# Refining a minibinder against a NUDIX domain protein

The target is a NUDIX domain-containing protein from a Patescibacteria bacterium. The site of interest consists mainly of β-strands, with neighboring helices and loops.

Target sequence: MRYRISCGVIPVHRDKNNTFRFLLVQGHGDFWGFPKGHKKKHETHQQTAERELLEETGISCDRYLKNTFFTERYRIHKKKGTDIIKKVLYLVGCTSDTQVTLQTTELKSYGWFTLTEARKKLIENRADMLQEVAHILKEDS

Starting 74-residue minibinder: MTAEEVLRKFLRENGFGKNEERLVELFELLFFEDVDSEKEHKKAEKEYKRLLPEEGRKALKEEMKRNGPFFYGW

Modelled complex:
């Protein structure tokens, strides 16, 4: 079993009513999550996160929360070869551009959801993660 | 502060200073690096938990929440 680092972004948009909305994406395994991908050796963690966000969704964030990272770990079961443990590092990025061009080879759906809506779609650890993101964002503003 | 800066300060202030450099090395390996060997990763995790027991890891998580990057799922 091998351990691999992926990097991603939790994208945030503040709408005209000052409500936070979060970009979620759905992979072909039906789970909802955030845009992410495997780190390249020549990139920093943030460089990987930004590249994967752009490639998968067309989004570039205007700024990122300082010193704010979220992590998760999960197993990918392989039919052939050794299973992989993904160690995912997420940054929190703020964007005014919400127009998504989805990379359909990797993702089948997306949406900009309120905290309440997003938590209903996410597995428990990701829902708890997003709750903490929302808390931090209120204090940051 | 960066995760490493918070970790180092925490370790010195909470009685883990003797193992600071080793704990930093293990922290980086466990959370920020690819590892090709399950045995290597499990060995590192066992050593990390031995050098920074559960109470220390809980306290570190709270310190990261206050003064550093937030790490969820530890």
């Amino acid at each position: 079993m091998r351990y691999r680092i992926s990097c991603g972004v939790i994208p945030v948009h503040r709408d005209k009513n000052n409500t936070f909305r979060f970009l979620l994406v759905q992979g072909h395994g039906d789970f909802w999550g955030f845009p992410k991908g495997h780190k390249k050796k020549h990139e920093t963690h943030q460089q990987t996160a930004e590249r994967e966000l752009l490639e998968e969704t067309g989004i570039s964030c205007d700024r990122y929360l300082k010193n704010t990272f979220f992590t998760e770990r999960y197993r990918i079961h392989k039919k052939k070869g050794t299973d992989i443990i993904k160690k995912v590092l997420y940054l929190v990025g703020c964007t005014s551009d919400t127009q998504v061009t989805l990379q359909t080879t990797e993702l089948k759906s997306y949406g900009w959801f309120t905290l309440t809506e997003a938590r209903k779609k996410l597995i428990e650890n990701r829902a708890d993660m997003l709750q903490e993101v929302a808390h931090i964002l209120k204090e940051d503003s | 502060m960066t995760a490493e800066e918070v970790l180092r300060k925490f370790l010195r202030e909470n009685g883990f200073g003797k193992n600071e450099e080793r704990l930093v090395e293990l922290f980086e390996l466990l959370f920020f690096e690819d590892v090709d060997s399950e045995k290597e990763h499990k060995k590192a995790e066992k050593e990390y938990k031995r050098l920074l027991p559960e109470e220390g890891r809980k306290a570190l998580k709270e310190e990261m929440k206050r003064n550093g990057p937030f790490f969820y799922g530890w």

All structures and outcomes here are computed rather than measured, so real binding may differ. Each design mutates the reference, meaning the best binder so far. The starting binder, which the prediction cannot place reliably on the target, is the first reference.

## Tryptophan 74 to phenylalanine

Here tryptophan 74 to phenylalanine keeps predicted binding steady. With either ring on its terminal loop, the binder's placement is uncertain. The reference stays, as it does after any tie or loss.

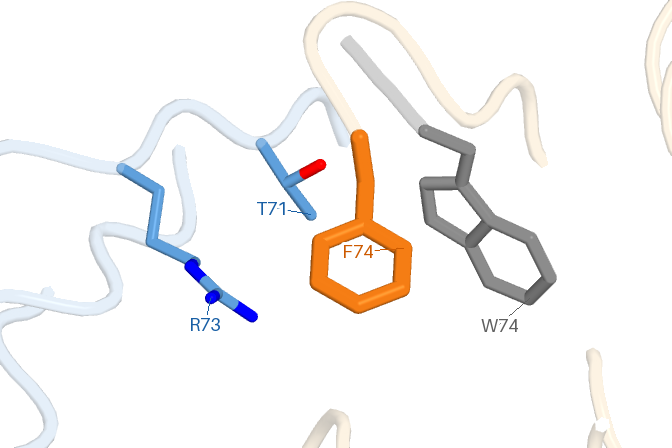
Tryptophan 74 to phenylalanine, with the old side chain gray, the new one orange, and target Thr71 and Arg73 blue. Here and below, any dashes link polar atoms that lie close in one sampled model; the description keeps to bonds found in a majority of the models.

## Phenylalanine 31 to glutamate

I'd call phenylalanine 31 to glutamate a predicted loser for binding the target. A charge replaces a hydrophobic ring in helix 2, but neither version docks convincingly, so contacts cannot explain the drop.

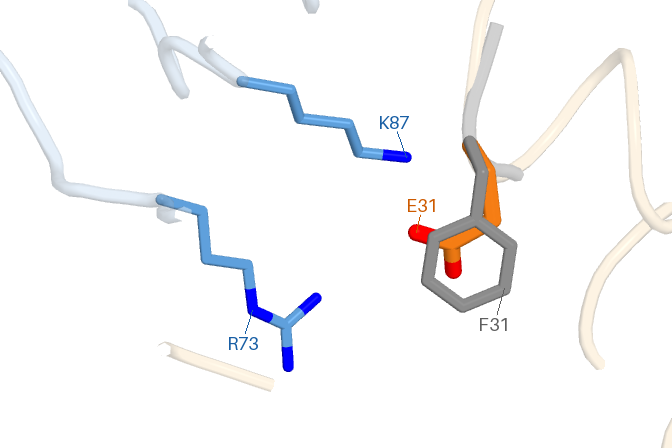
Phenylalanine 31 to glutamate, with target Arg73 and Lys87.

## Tyrosine 72 to methionine

The short version for tyrosine 72 to methionine: likely no change in predicted binding. The flexible methionine, on the binder's strand, only grazes target Thr71.

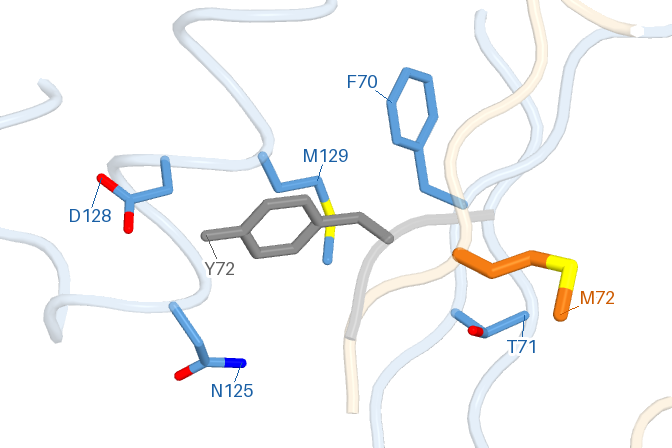
Tyrosine 72 to methionine, with target Phe70, Thr71, Asn125, Asp128 and Met129.

## Phenylalanine 70 to leucine

Built from the reference, the phenylalanine 70 to leucine design is predicted to bind neither more nor less strongly. This strand position stays hydrophobic, and the docking stays unresolved.

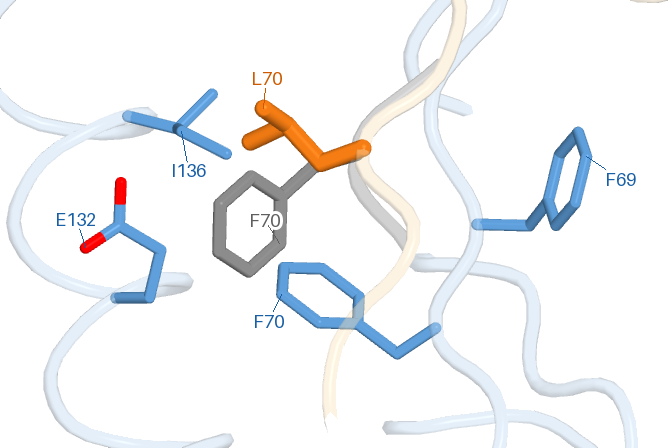
Phenylalanine 70 to leucine, with target Phe69, Phe70, Glu132 and Ile136.

## Lysine 65 to tyrosine

Here lysine 65 to tyrosine leaves modelled binding about level. Trading a positive charge for a ring in helix 4 does not settle where the binder sits.

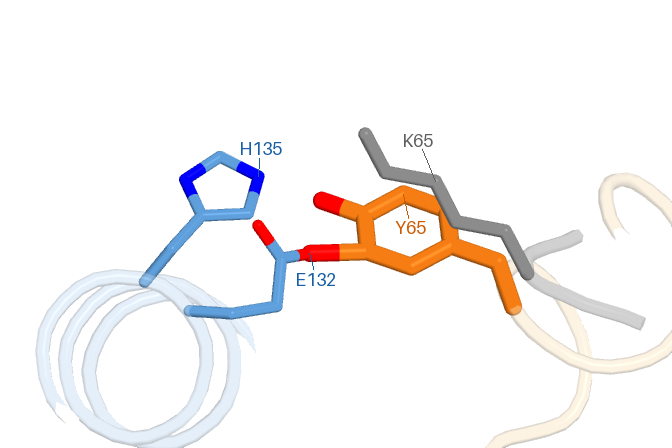
Lysine 65 to tyrosine, with target Glu132 and His135.

## Phenylalanine 71 to methionine

I'd call phenylalanine 71 to methionine neutral for predicted binding. A flexible hydrophobic chain replaces a ring on the strand, and still no clear binding mode emerges.

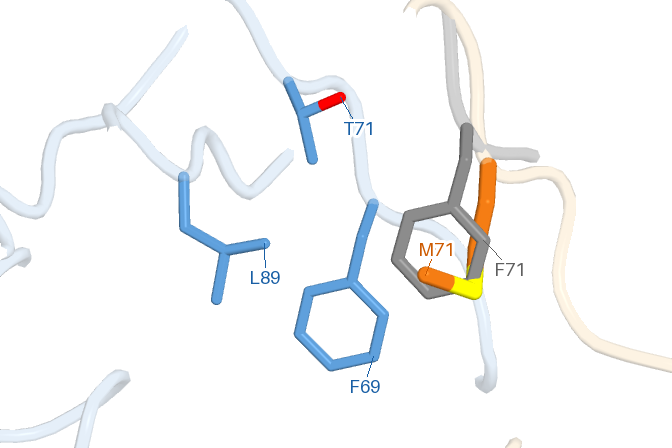
Phenylalanine 71 to methionine, with target Phe69, Thr71 and Leu89.

## Proline 69 to leucine

The short version for proline 69 to leucine: far better binding is expected. The binder now takes a defined position, with Leu69 on its strand resting against target Thr68 and Phe69.

Proline lacks a backbone NH and restricts the chain's shape, which suits a β-strand poorly. Replacing it plausibly lets this segment pair with the target's strand, while leucine adds hydrophobic contact, though this mutation cannot separate the two effects. This design becomes the reference.

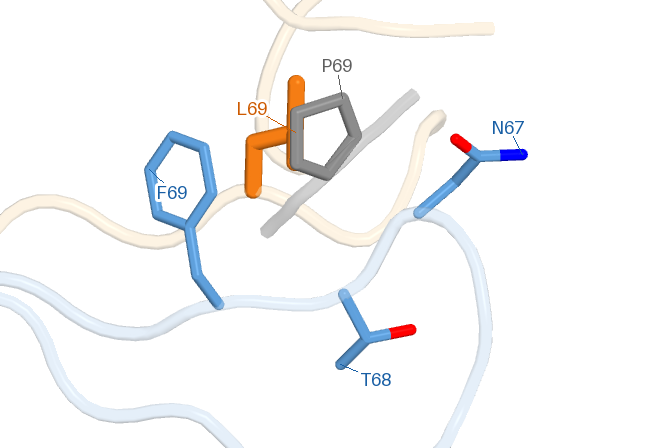
Proline 69 to leucine, with target Asn67, Thr68 and Phe69.

## Phenylalanine 31 to glutamine

Built from the new reference, the phenylalanine 31 to glutamine design is predicted to be the weaker binder. Either side chain only brushes target Ile5 and Lys87. Elsewhere, binder Phe32 loses its backbone hydrogen bond to target His45, and binder Asp34 and Leu69 lose their packing with target His38 and Thr68, respectively, although binder Val35 gains contact with target Tyr3.

Since glutamate also fares worse here, the ring may support the binder's own fold and position its neighbors.

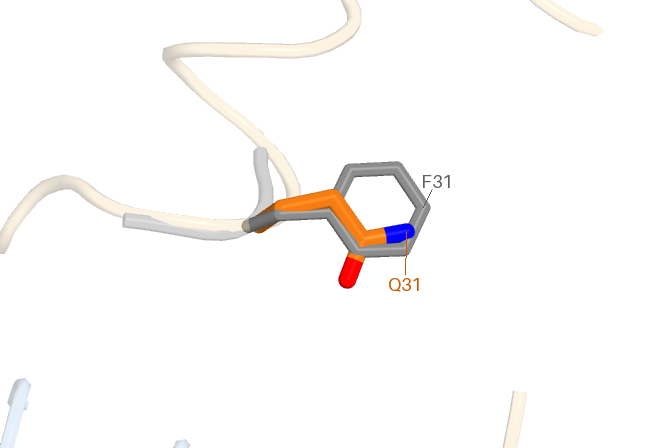
Phenylalanine 31 to glutamine, with no target residue near enough to show.

## Phenylalanine 70 to asparagine

Here phenylalanine 70 to asparagine sharply lowers predicted binding. Backbone pairing with target Phe69 and Thr71 survives, as does contact with target Phe70, and asparagine adds a hydrogen bond to the backbone of target Phe69. However, the ring's packing against target Glu132 and Ile136 disappears.

Binder Tyr72 gains contact with target Phe70 but leaves target Asn125, while binder Asp34 and Leu69 again lose packing. An extra hydrogen bond apparently cannot replace a large nonpolar surface.

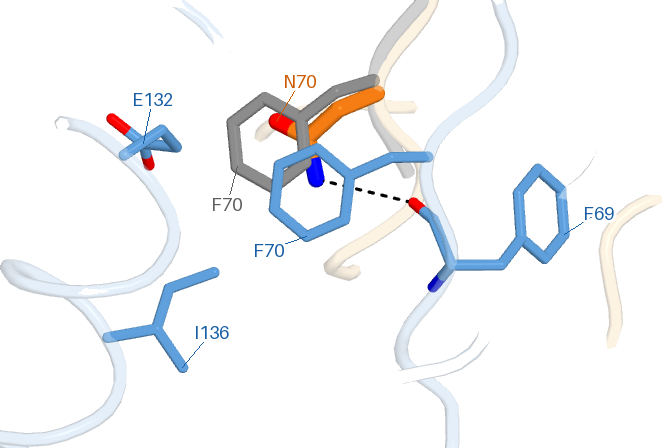
Phenylalanine 70 to asparagine, with target Phe69, Phe70, Glu132 and Ile136.

## Glycine 68 to asparagine

I'd call glycine 68 to asparagine a predicted winner for binding the target. This loop residue, just before the strand, keeps its backbone hydrogen bond with target Phe69 and now also nestles against target Thr68 and Ile136. Binder Lys65 gains a salt bridge with target Glu132.

The side chain probably fills space that glycine leaves empty. This design, carrying Asn68 and Leu69, becomes the reference.

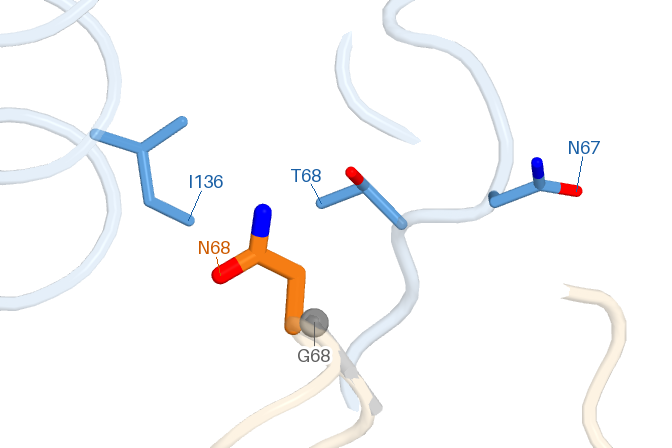
Glycine 68 to asparagine, with target Asn67, Thr68 and Ile136.

## Glutamate 38 to asparagine

The short version for glutamate 38 to asparagine: likely no change in computed binding. This helix 3 residue still touches target Met1 and adds a hydrogen bond to target Tyr3, which binder Val35 now leans on too. The negative charge seems dispensable.

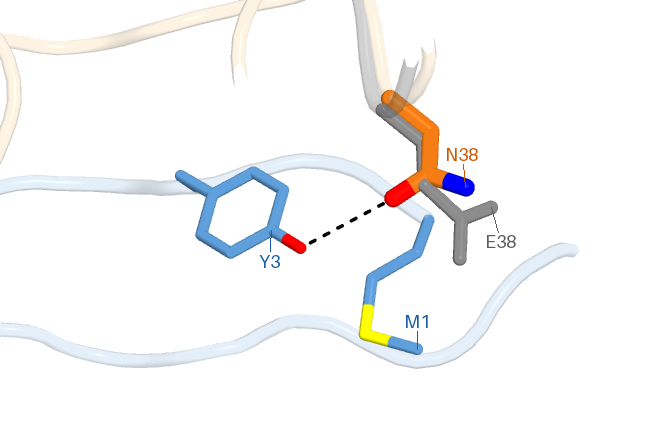
Glutamate 38 to asparagine, with target Met1 and Tyr3.

## Valine 35 to isoleucine

The valine 35 to isoleucine design is modelled as neither stronger nor weaker than the reference. The larger loop residue keeps its backbone hydrogen bond with target Tyr3 and adds packing there. Binder Glu38 gains a backbone bond with target Met1, but binder Lys65 loses its salt bridge, so the changes may cancel.

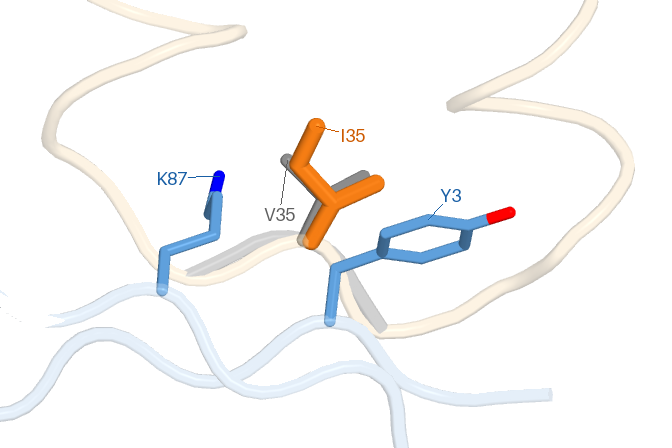
Valine 35 to isoleucine, with target Tyr3 and Lys87.

## Asparagine 67 to tyrosine

Here asparagine 67 to tyrosine holds expected binding steady. Both side chains at this helix 4 position merely skim target Asn67, so the ring probably has little to grip.

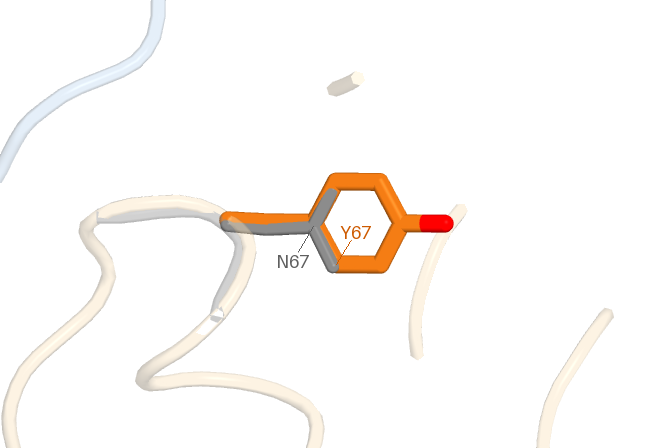
Asparagine 67 to tyrosine, with no target residue close enough to draw.

## Glutamate 33 to asparagine

I'd call glutamate 33 to asparagine neutral for modelled binding. This loop residue bonds to target Lys87 through its backbone, which may explain the tolerance. Binder Asp34 gains a salt bridge with target Arg4, and binder Val35 packing with target Tyr3, without evident benefit.

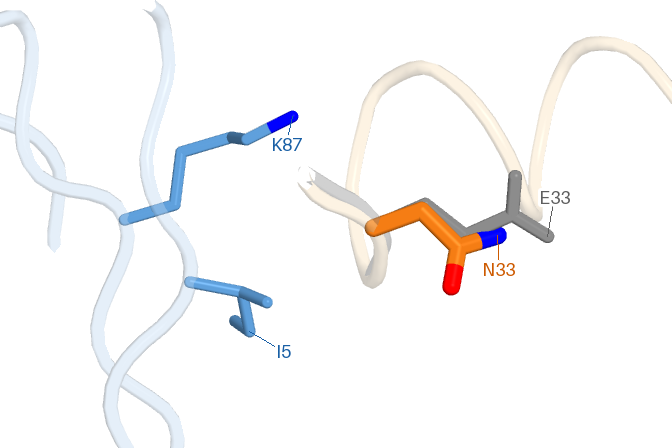
Glutamate 33 to asparagine, with target Ile5 and Lys87.

## Leucine 30 to isoleucine

The short version for leucine 30 to isoleucine: no real change in binding is expected. The backbone hydrogen bond from this helix 2 position to target Lys87 persists. New polar contacts from binder Asp34, Glu38 and His41 to target Arg4, Met1 and Lys87, respectively, bring no clear advantage.

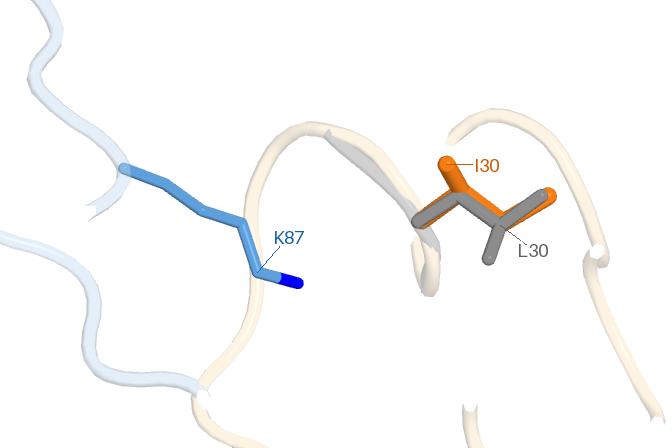
Leucine 30 to isoleucine, with target Lys87.

## Glutamate 45 to aspartate

Built from the reference, the glutamate 45 to aspartate design is predicted to bind about equally well. Shortening this helix 3 acid breaks its salt bridge with target Arg73 and leaves no stable target contact. That bridge probably contributes little, as is common when water competes for the charges.

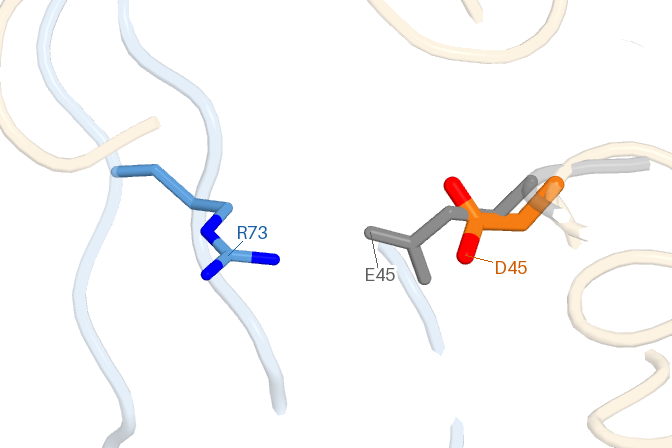
Glutamate 45 to aspartate, with target Arg73.

## Leucine 69 to isoleucine

Here leucine 69 to isoleucine keeps predicted binding level. Isoleucine retains contact with target Phe69 but not Thr68. Binder Phe71 leaves target Phe69, while binder Trp74 gains packing with target Thr71 and binder Asp34 a salt bridge with target Arg4. The tie suggests that a strand-friendly hydrophobic residue matters more than its exact shape.

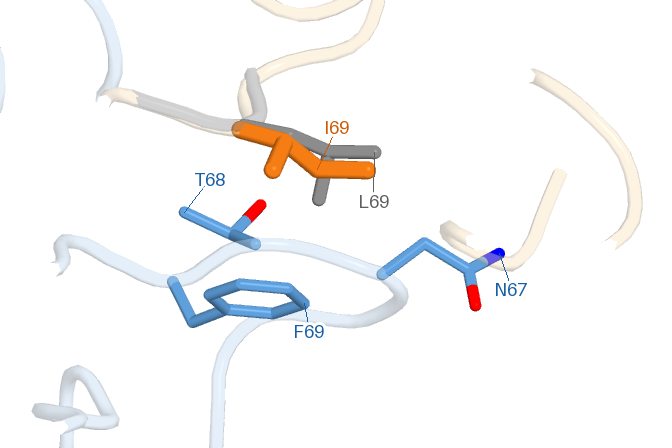
Leucine 69 to isoleucine, with target Asn67, Thr68 and Phe69.

## Leucine 29 to phenylalanine

I'd call leucine 29 to phenylalanine neutral for computed binding. The backbone hydrogen bond from this helix 2 position to target Lys87 fades to a glancing contact, perhaps offset by binder Val35 settling against target Tyr3.

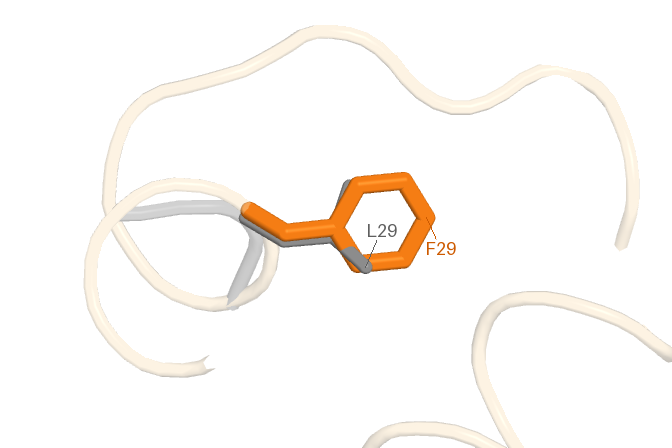
Leucine 29 to phenylalanine, with no target residue near enough to appear.

## Glutamate 38 to leucine

The short version for glutamate 38 to leucine: far worse binding is predicted. The side chain shifts from target Met1 to Tyr3, and binder Asp34 loses its packing with target Arg4 and His38, along with its hydrogen bond to that histidine.

Because asparagine is tolerated here, polarity seems to matter more than charge. Leucine may favor the tyrosine ring and pull the neighboring binder loop out of place.

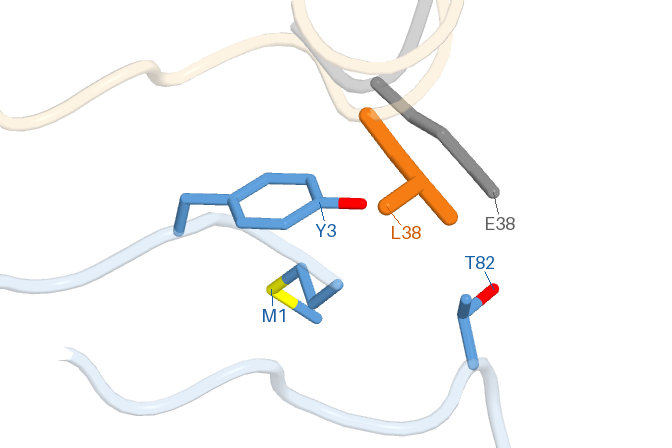
Glutamate 38 to leucine, with target Met1, Tyr3 and Thr82.

## What this target wants from a binder

The best design combines proline 69 to leucine with glycine 68 to asparagine. It is predicted to bind far better than the start, with a confidently modelled interface.

Final sequence: MTAEEVLRKFLRENGFGKNEERLVELFELLFFEDVDSEKEHKKAEKEYKRLLPEEGRKALKEEMKRNNLFFYGW

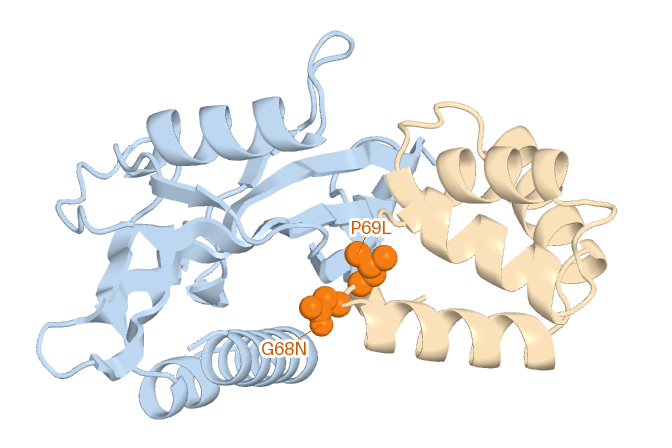
The final complex, with the target pale blue, the binder pale orange and the mutated side chains as orange spheres.

The predictions favor a binder strand paired with the target's, using the backbones of binder positions 68, 70 and 72 against target Phe69, Thr71 and Arg73. On the binder, they prefer asparagine to glycine at 68, and leucine or isoleucine to proline at 69. Position 70 appears to need a large hydrophobic side chain, with phenylalanine reaching target Glu132 and Ile136. Leucine's tie there comes from an unreliably docked binder and says little about this interface.

In a second patch, binder Phe32 lies against target Phe69 and Leu89, binder Asp34 against target Arg4 and His38, and nearby backbone groups bond to target Tyr3 and Lys87. Here the predictions favor phenylalanine at binder position 31 and a polar residue at 38. Every predicted loss from a docked reference includes lost packing between binder Asp34 and target His38, so that contact looks worth protecting.

The predictions disfavor proline at binder position 69, asparagine at 70, glutamate or glutamine at 31, and leucine at 38. They give little reward for salt bridges to target Arg4 or Arg73.